Mutations in a minibinder against a CENP-V/GFA domain-containing protein

The target is a CENP-V/GFA domain-containing protein from Pseudomonadota.

Target sequence: MTVMLTGQCQCGAIRYTVQGDPAYSALCHCGDCRASAGAPMVGWALFPEDKLIISGEPVSYRSSENAIRQFCGTCGTGLFYRNPVVFPGGIDLQTATLDDQDAIPPQAHIQWAEAAPWVKAIQDLPRFDRYPEAP

Starting binder sequence: QRRLSFEELEARRRTALEVFARIREGGRAGESLDAIQRRLQAEYAARGDWRAYFMLASVYFFLMSEGGRLDSSLDANRDEFLRRLRAG

Computed backbone of the complex, before any changes:
Amino acid sequence: MTVMLTGQCQCGAIRYTVQGDPAYSALCHCGDCRASAGAPMVGWALFPEDKLIISGEPVSYRSSENAIRQFCGTCGTGLFYRNPVVFPGGIDLQTATLDDQDAIPPQAHIQWAEAAPWVKAIQDLPRFDRYPEAP
Amino acid sequence: QRRLSFEELEARRRTALEVFARIREGGRAGESLDAIQRRLQAEYAARGDWRAYFMLASVYFFLMSEGGRLDSSLDANRDEFLRRLRAG
């Protein structure tokens, strides 16, 4: 009956469980998300904060007046985003940190106007199942 | 500091009003806020109504912050949400 998902940072120092379905799941292309994660886009899923249980001590960075980003201070993995003004009582988790990568696939791209131009043709790049020309 | 056009503000206002109306309808039918949110989210996604899909998330968390009640306070909460939406 209750959906339970788990996730963690790369080193395992921060772990979480979350219950229920997200209010959304989306890929964000904004410049702040790209800079924060060092990635061309970031997957976010929004949950009520009281449905999330965190083990470990994430480091908080106040990226704007109302925005708080949380990450692992040991390995640098980005984990959570909070904005008490925009989503009071809500927390976004980075879906790439979920243990099951198919659990909550994105439903949409957001901040698409800020997407790197090459992202729009990413499906046209050659795909190698492993590192190309591996020894 | 992004300024929304009049058309954009009106579209957001219309979408918010629709979402509140659907939430009121569900509340009158005896559904909890959580049940309404899950049902409407699935409905909006199935129809490709992404404006309402994301607006529902904003309205849901606002209502939860006000106690999650679907009684007579819903009209006042709707009016306050719309006031904040215009103010940015």

Nothing here is measured; the structures and outcomes are all computed predictions.

Round 1 tries Q41R in helix 2 of the binder, where Q41 hydrogen bonds to the backbone of target P22 and A23. With the binder modified through Q41R, its predicted affinity holds about steady. R41 keeps the bond to P22, rests against P22 and A23, and forms a salt bridge with target D21. The hydrogen bond to A23 is gone, as is the contact of binder F61 with that residue, so gains and losses may cancel. The starting design remains the running best.

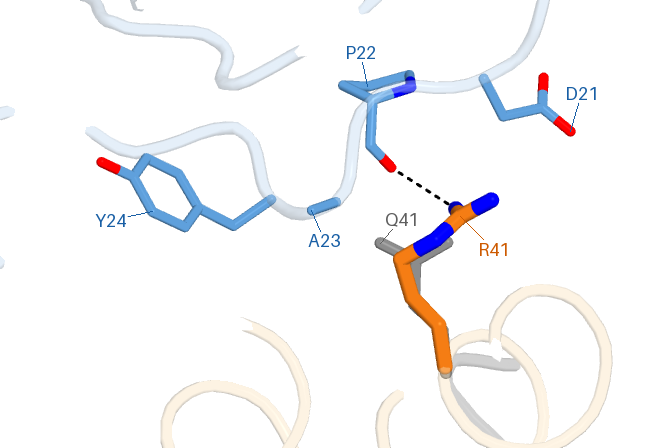
Q41R beside target D21, P22, A23 and Y24, with the old side chain in gray, the new one in orange and target residues in blue. Each close-up shows one of several predicted models, with close polar atoms joined by dashes; the text follows the consensus of the predictions, so the two can differ.

Round 2 tries F54Y in binder helix 3. F54 lies against Y24, A26, A108 and I110, all on target strands. The F54Y variant is predicted to bind far less strongly, and it is dropped. No reliable bound arrangement emerges, so its contacts are unknown. The patch is largely nonpolar and may offer the added hydroxyl neither room nor a hydrogen-bonding partner.

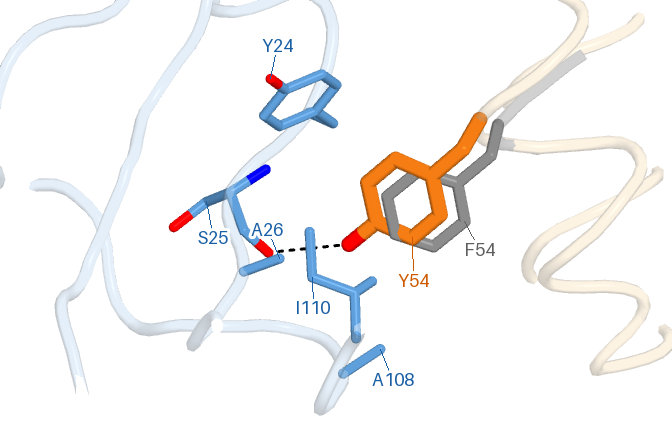
F54Y with target Y24, S25, A26, A108 and I110.

Round 3 tries F54I, replacing the same ring on the same strand patch. F54I is predicted to disfavor binding, and F54 stays. The binder's placement is again uncertain. Isoleucine is hydrophobic but shorter and branched, which suggests that the patch needs the reach and flat shape of phenylalanine as well as its nonpolar character.

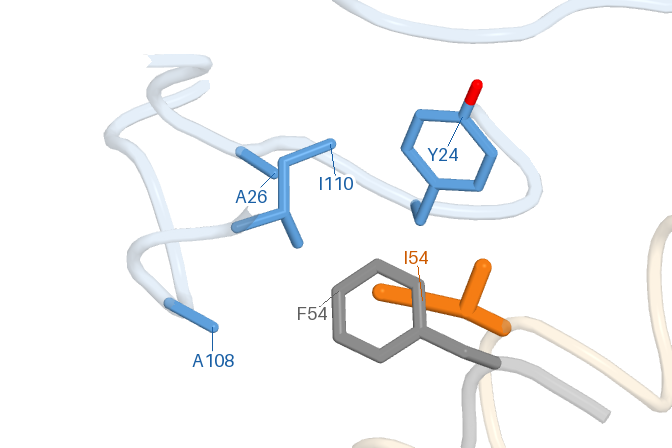
F54I with target Y24, A26, A108 and I110.

Round 4 tries Q41L, at the glutamine that bonds to the backbone of target P22 and A23. The Q41L mutant is expected to bind less avidly than the running best and is set aside. The modelled complex is too uncertain to read. Glutamine and arginine can both donate hydrogen bonds to a backbone, whereas the leucine side chain cannot, which may account for the difference.

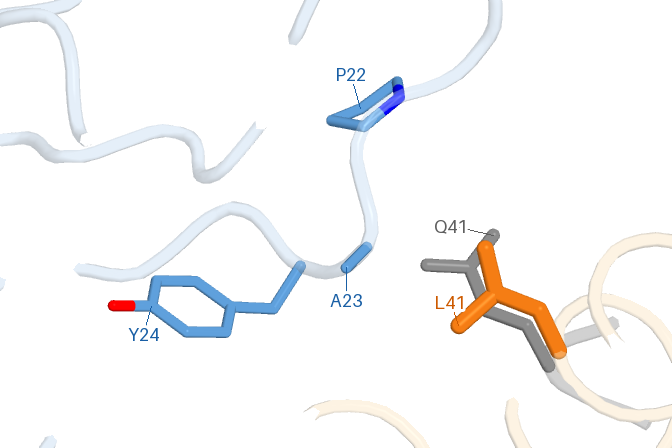
Q41L with target P22, A23 and Y24.

Round 5 tries A57G in binder helix 3, where the methyl group of A57 sits against target Y24. Predicted affinity for the A57G variant goes down sharply, so A57 stays. There is no dependable structure to inspect. Glycine removes the methyl group and tends to destabilize helices, and either effect could contribute.

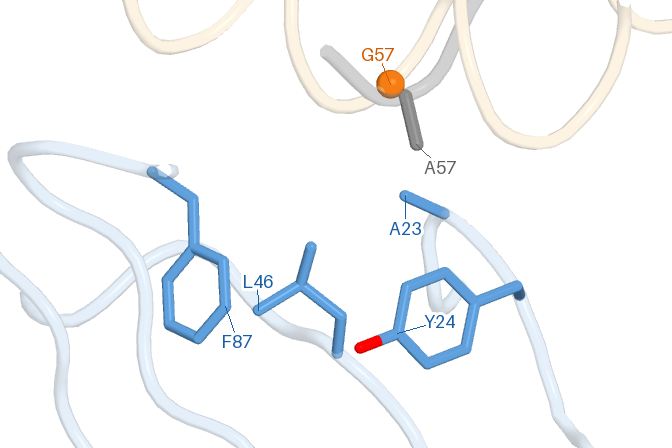
A57G with target A23, Y24, L46 and F87.

Round 6 tries F61R, a turn further along helix 3. F61 nestles among target A23, L46, F47, P48, F87, G89 and G90, where strands meet a loop. Computed affinity following F61R, with the running best as reference, decreases greatly. The variant cannot be placed on the target with confidence and is dropped. A flexible, charged side chain is probably a poor substitute for a ring in this mostly hydrophobic pocket.

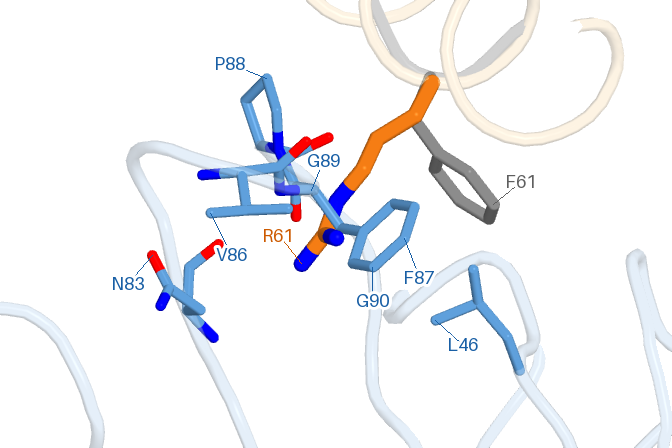
F61R laid onto the earlier design's pose, with target L46, N83, V86, F87, P88, G89 and G90.

Round 7 tries F62N at the next binder position, where F62 only grazes P88 in a target loop. When the binder is modified through F62N, its predicted affinity is about level. N62 settles against P88, while binder F61 loses touch with target A23. The ring at position 62 seems to contribute little, and the running best is unchanged.

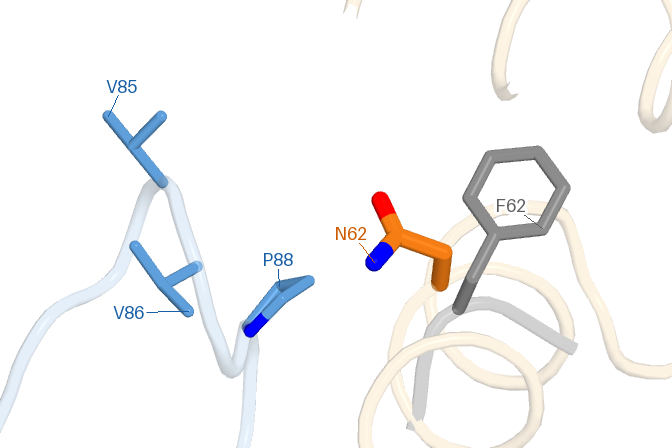
F62N with target V85, V86 and P88.

Round 8 tries Y60M in binder helix 3, where Y60 has a glancing contact with target P48. The Y60M variant is predicted to bind about as strongly. M60 makes no consistent contact with the target, which suggests that the light touch on P48 is worth little. Y60 is retained.

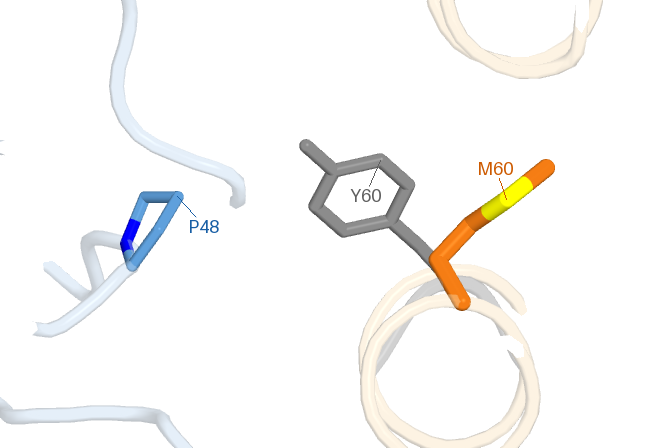
Y60M with target P48.

Round 9 tries F62A, returning to the ring that brushes target P88. F62A has a roughly neutral influence on predicted binding and is not carried forward. A62 brushes P88 much as F62 does. With phenylalanine, asparagine and alanine all faring alike, this position probably lies at a tolerant edge of the interface.

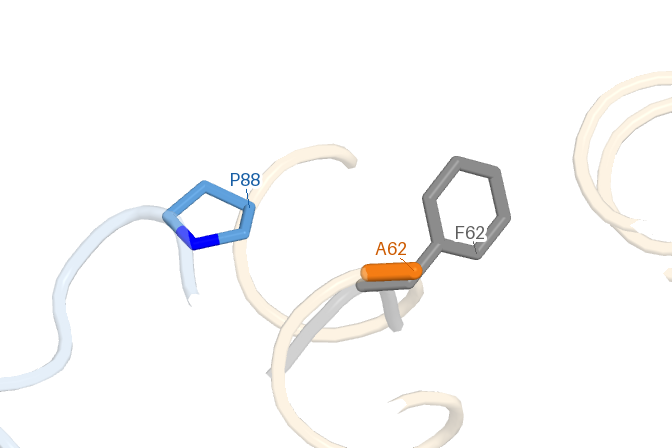
F62A with target P88.

Round 10 tries Y53F in binder helix 3, where Y53 rests on target Y24 and on Q107 in a target loop. The Y53F mutant is expected to bind more avidly than the running best, and takes its place. F53 keeps both partners, and binder F61 loses its contact with target A23, so the contacts do not explain the gain. One possibility is that the tyrosine hydroxyl is partly buried without a good partner, a cost that phenylalanine avoids.

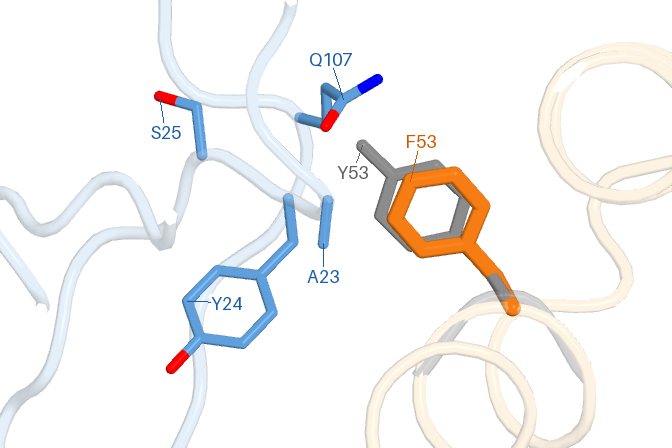
Y53F with target A23, Y24, S25 and Q107.

Round 11 tries M64R on the Y53F design. M64, toward the end of binder helix 3, has no lasting contact with the target. Predicted affinity for the M64R variant goes up, and the mutation is carried forward. R64 lies against target P48 and forms a salt bridge with D50 in a target helix. Arginine seems well matched here, with a hydrocarbon stem for the proline and a positive tip for the aspartate.

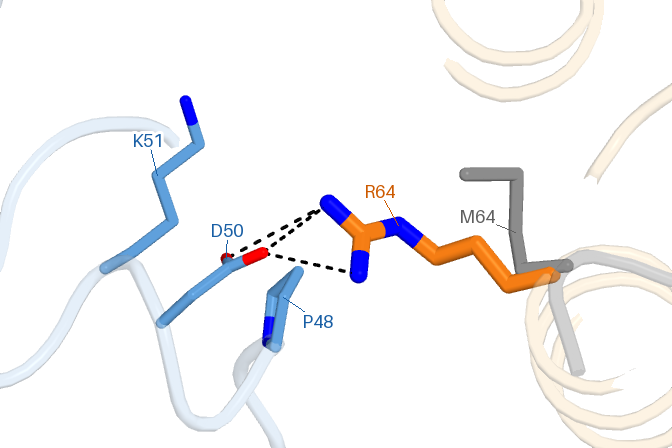
M64R with target P48, D50 and K51.

Round 12 tries F53E, at the ring that rests on target Y24 and Q107. Relative to the running best, modelled affinity following F53E decreases, and F53 stays. E53 only skims target A23, Y24 and Q107. Binder Q41 loses its backbone hydrogen bonds and F54 loses target A26, although binder W50 gains target A108 and F54 gains target F87. Exchanging the ring for a charged group appears to shift how the binder sits, with effects well beyond position 53.

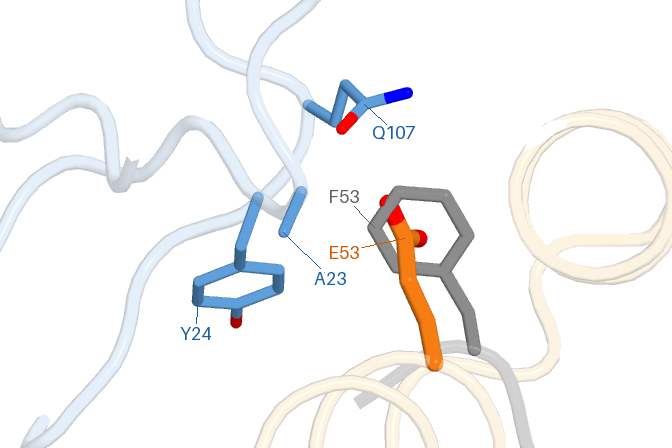
F53E with target A23, Y24 and Q107.

Round 13 tries S58R in binder helix 3, where the short S58 hardly reaches target F87. Modified through S58R, the binder rises in predicted affinity, and the running best now carries Y53F+M64R+S58R. R58 lies along V86 and F87 in a target loop. It forms no salt bridge, so the benefit probably comes from its long side chain covering hydrophobic surface that serine leaves open.

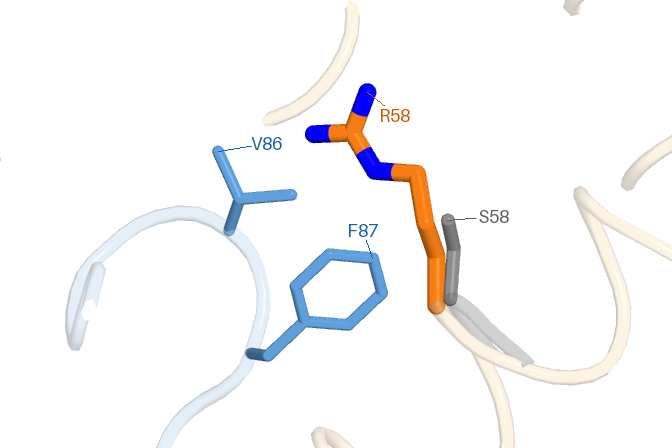
S58R with target V86 and F87.

Round 14 tries Y60R, at the tyrosine that lightly touches target P48. The Y60R variant is predicted to bind less strongly and is dropped. R60 makes only faint contacts with target D21, A23 and P48, with no salt bridge, and binder Q41 gains packing against A23. These contacts do not explain the decline. Since methionine is tolerated here, the cause may be the added charge more than the missing ring.

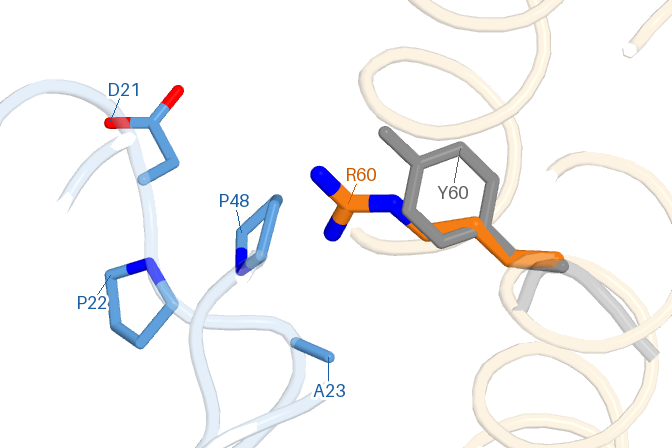
Y60R with target D21, P22, A23 and P48.

Round 15 tries A57M, at the alanine that sits against target Y24. A57M within the binding region is predicted to disfavor binding strongly, so A57 is kept. M57 touches target Y24 and F87, while binder Y60 and F61 gain packing on target P48 and A23, respectively. However, binder F54 loses target A26 and A108, and R58 loses target F87. The larger side chain probably acts as a wedge that lifts its neighbors away. Taken with A57G, this suggests a space closely fitted to alanine.

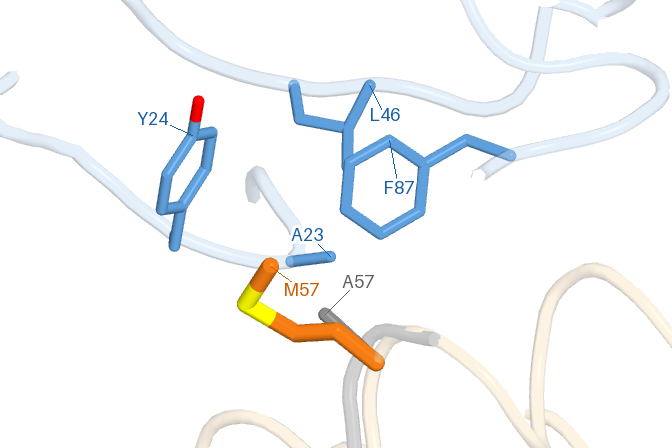
A57M with target A23, Y24, L46 and F87.

Round 16 tries G88A in the loop at the binder's C terminus, where G88 has no regular contact with the target. The G88A mutant is expected to bind much as the running best does. A88 also stays clear of the target, so the position is probably too remote to matter. The mutation is not kept.

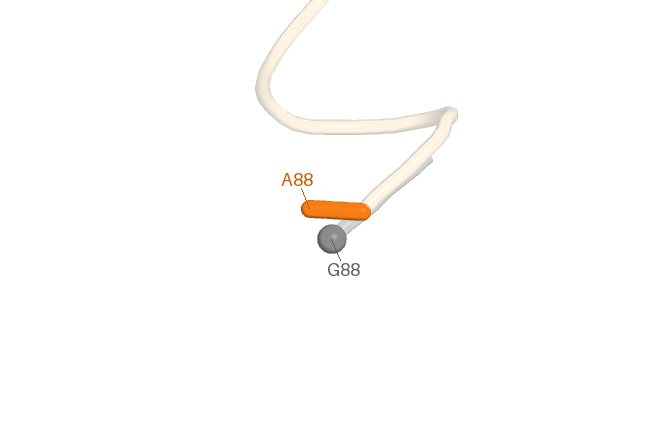
G88A, with no target residue close enough to be drawn.

Round 17 tries R58V, at the arginine lying along target V86 and F87. Predicted affinity for the R58V variant goes down, and R58 stays. V58 keeps F87 but not V86, and binder F54 loses target A26. Both serine and valine trail arginine, which suggests that reach matters more here than hydrophobicity alone.

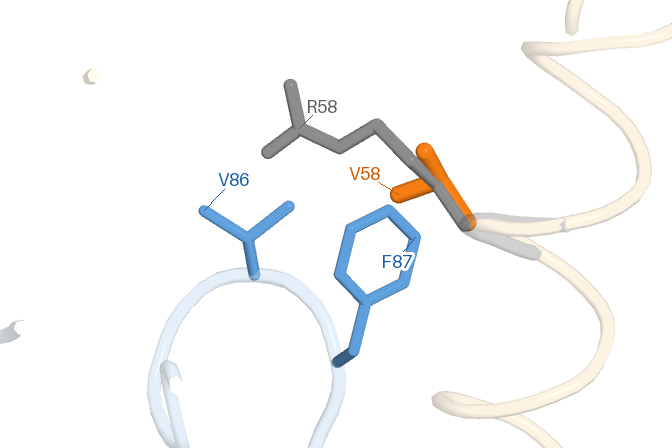
R58V with target V86 and F87.

Round 18 tries R38E in binder helix 2, where R38 has a marginal contact with D21 in a target loop. Computed affinity following R38E is roughly maintained, and the running best is unchanged. E38 places a negative charge near the negative D21. The lack of a clear penalty may mean that both side chains are exposed enough for water to screen the repulsion.

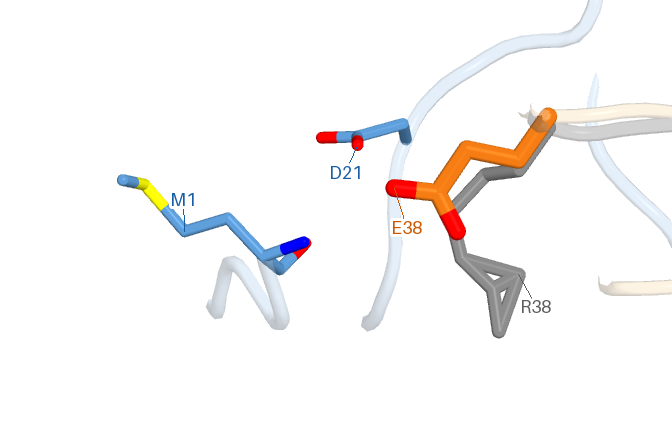
R38E with target M1 and D21.

Round 19 tries F53T, again replacing the ring on target Y24 and Q107. With the binder modified through F53T, its predicted affinity falls, and F53 is retained. T53 scarcely reaches target A23 and Y24. As with F53E, binder Q41 loses its backbone hydrogen bonds, F54 loses target A26 and W50 gains target A108; here binder A57 also gains target F87. Such similar shifts from a charged and an uncharged replacement point to the missing ring as the likely cause.

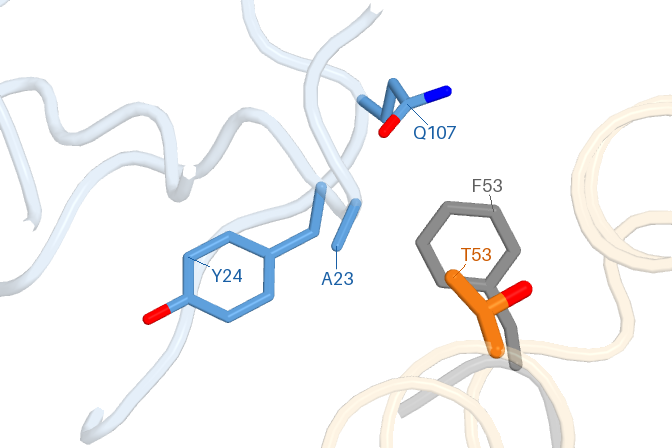
F53T with target A23, Y24 and Q107.

The best design overall is Y53F+S58R+M64R. It is predicted to bind far better than the starting design, and its interface is modelled with confidence.

Final binder sequence: QRRLSFEELEARRRTALEVFARIREGGRAGESLDAIQRRLQAEYAARGDWRAFFMLARVYFFLRSEGGRLDSSLDANRDEFLRRLRAG

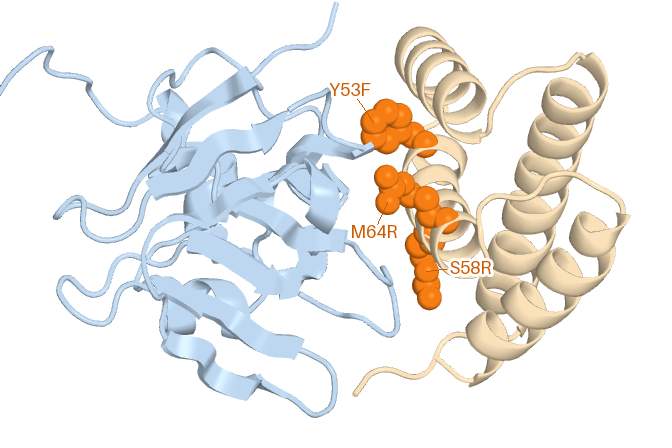
The whole final complex, with the target in pale blue, the binder in pale orange and the side chains of Y53F+S58R+M64R as orange spheres.

The predictions favor a binder that lays one largely nonpolar face of helix 3 across the target's strands and adjoining loops. Phenylalanine is the preferred residue among those tried at binder position 53, on target Y24 and Q107; at 54, on target Y24, A26, A108 and I110; and at 61, in the pocket around target L46, F47, P48 and F87. Between them, position 57 does best with alanine against target Y24. Binder W50 and S65 also touch the target, at Q107 and P88, but no alternatives are tested there.

Around this core, the predictions favor long polar side chains: a hydrogen-bond donor such as glutamine at binder position 41 for the target backbone at P22 and A23, arginine at 58 to cover target V86 and F87, and arginine at 64 to reach target P48 and pair with D50. They disfavor a hydroxyl on the rings at 53 and 54, the nonaromatic replacements tried at 53, 54 and 61, glycine or a bulky residue at 57, a short side chain at 58, leucine at 41 and arginine at 60. Binder positions 38, 62 and 88 appear tolerant of the changes tried.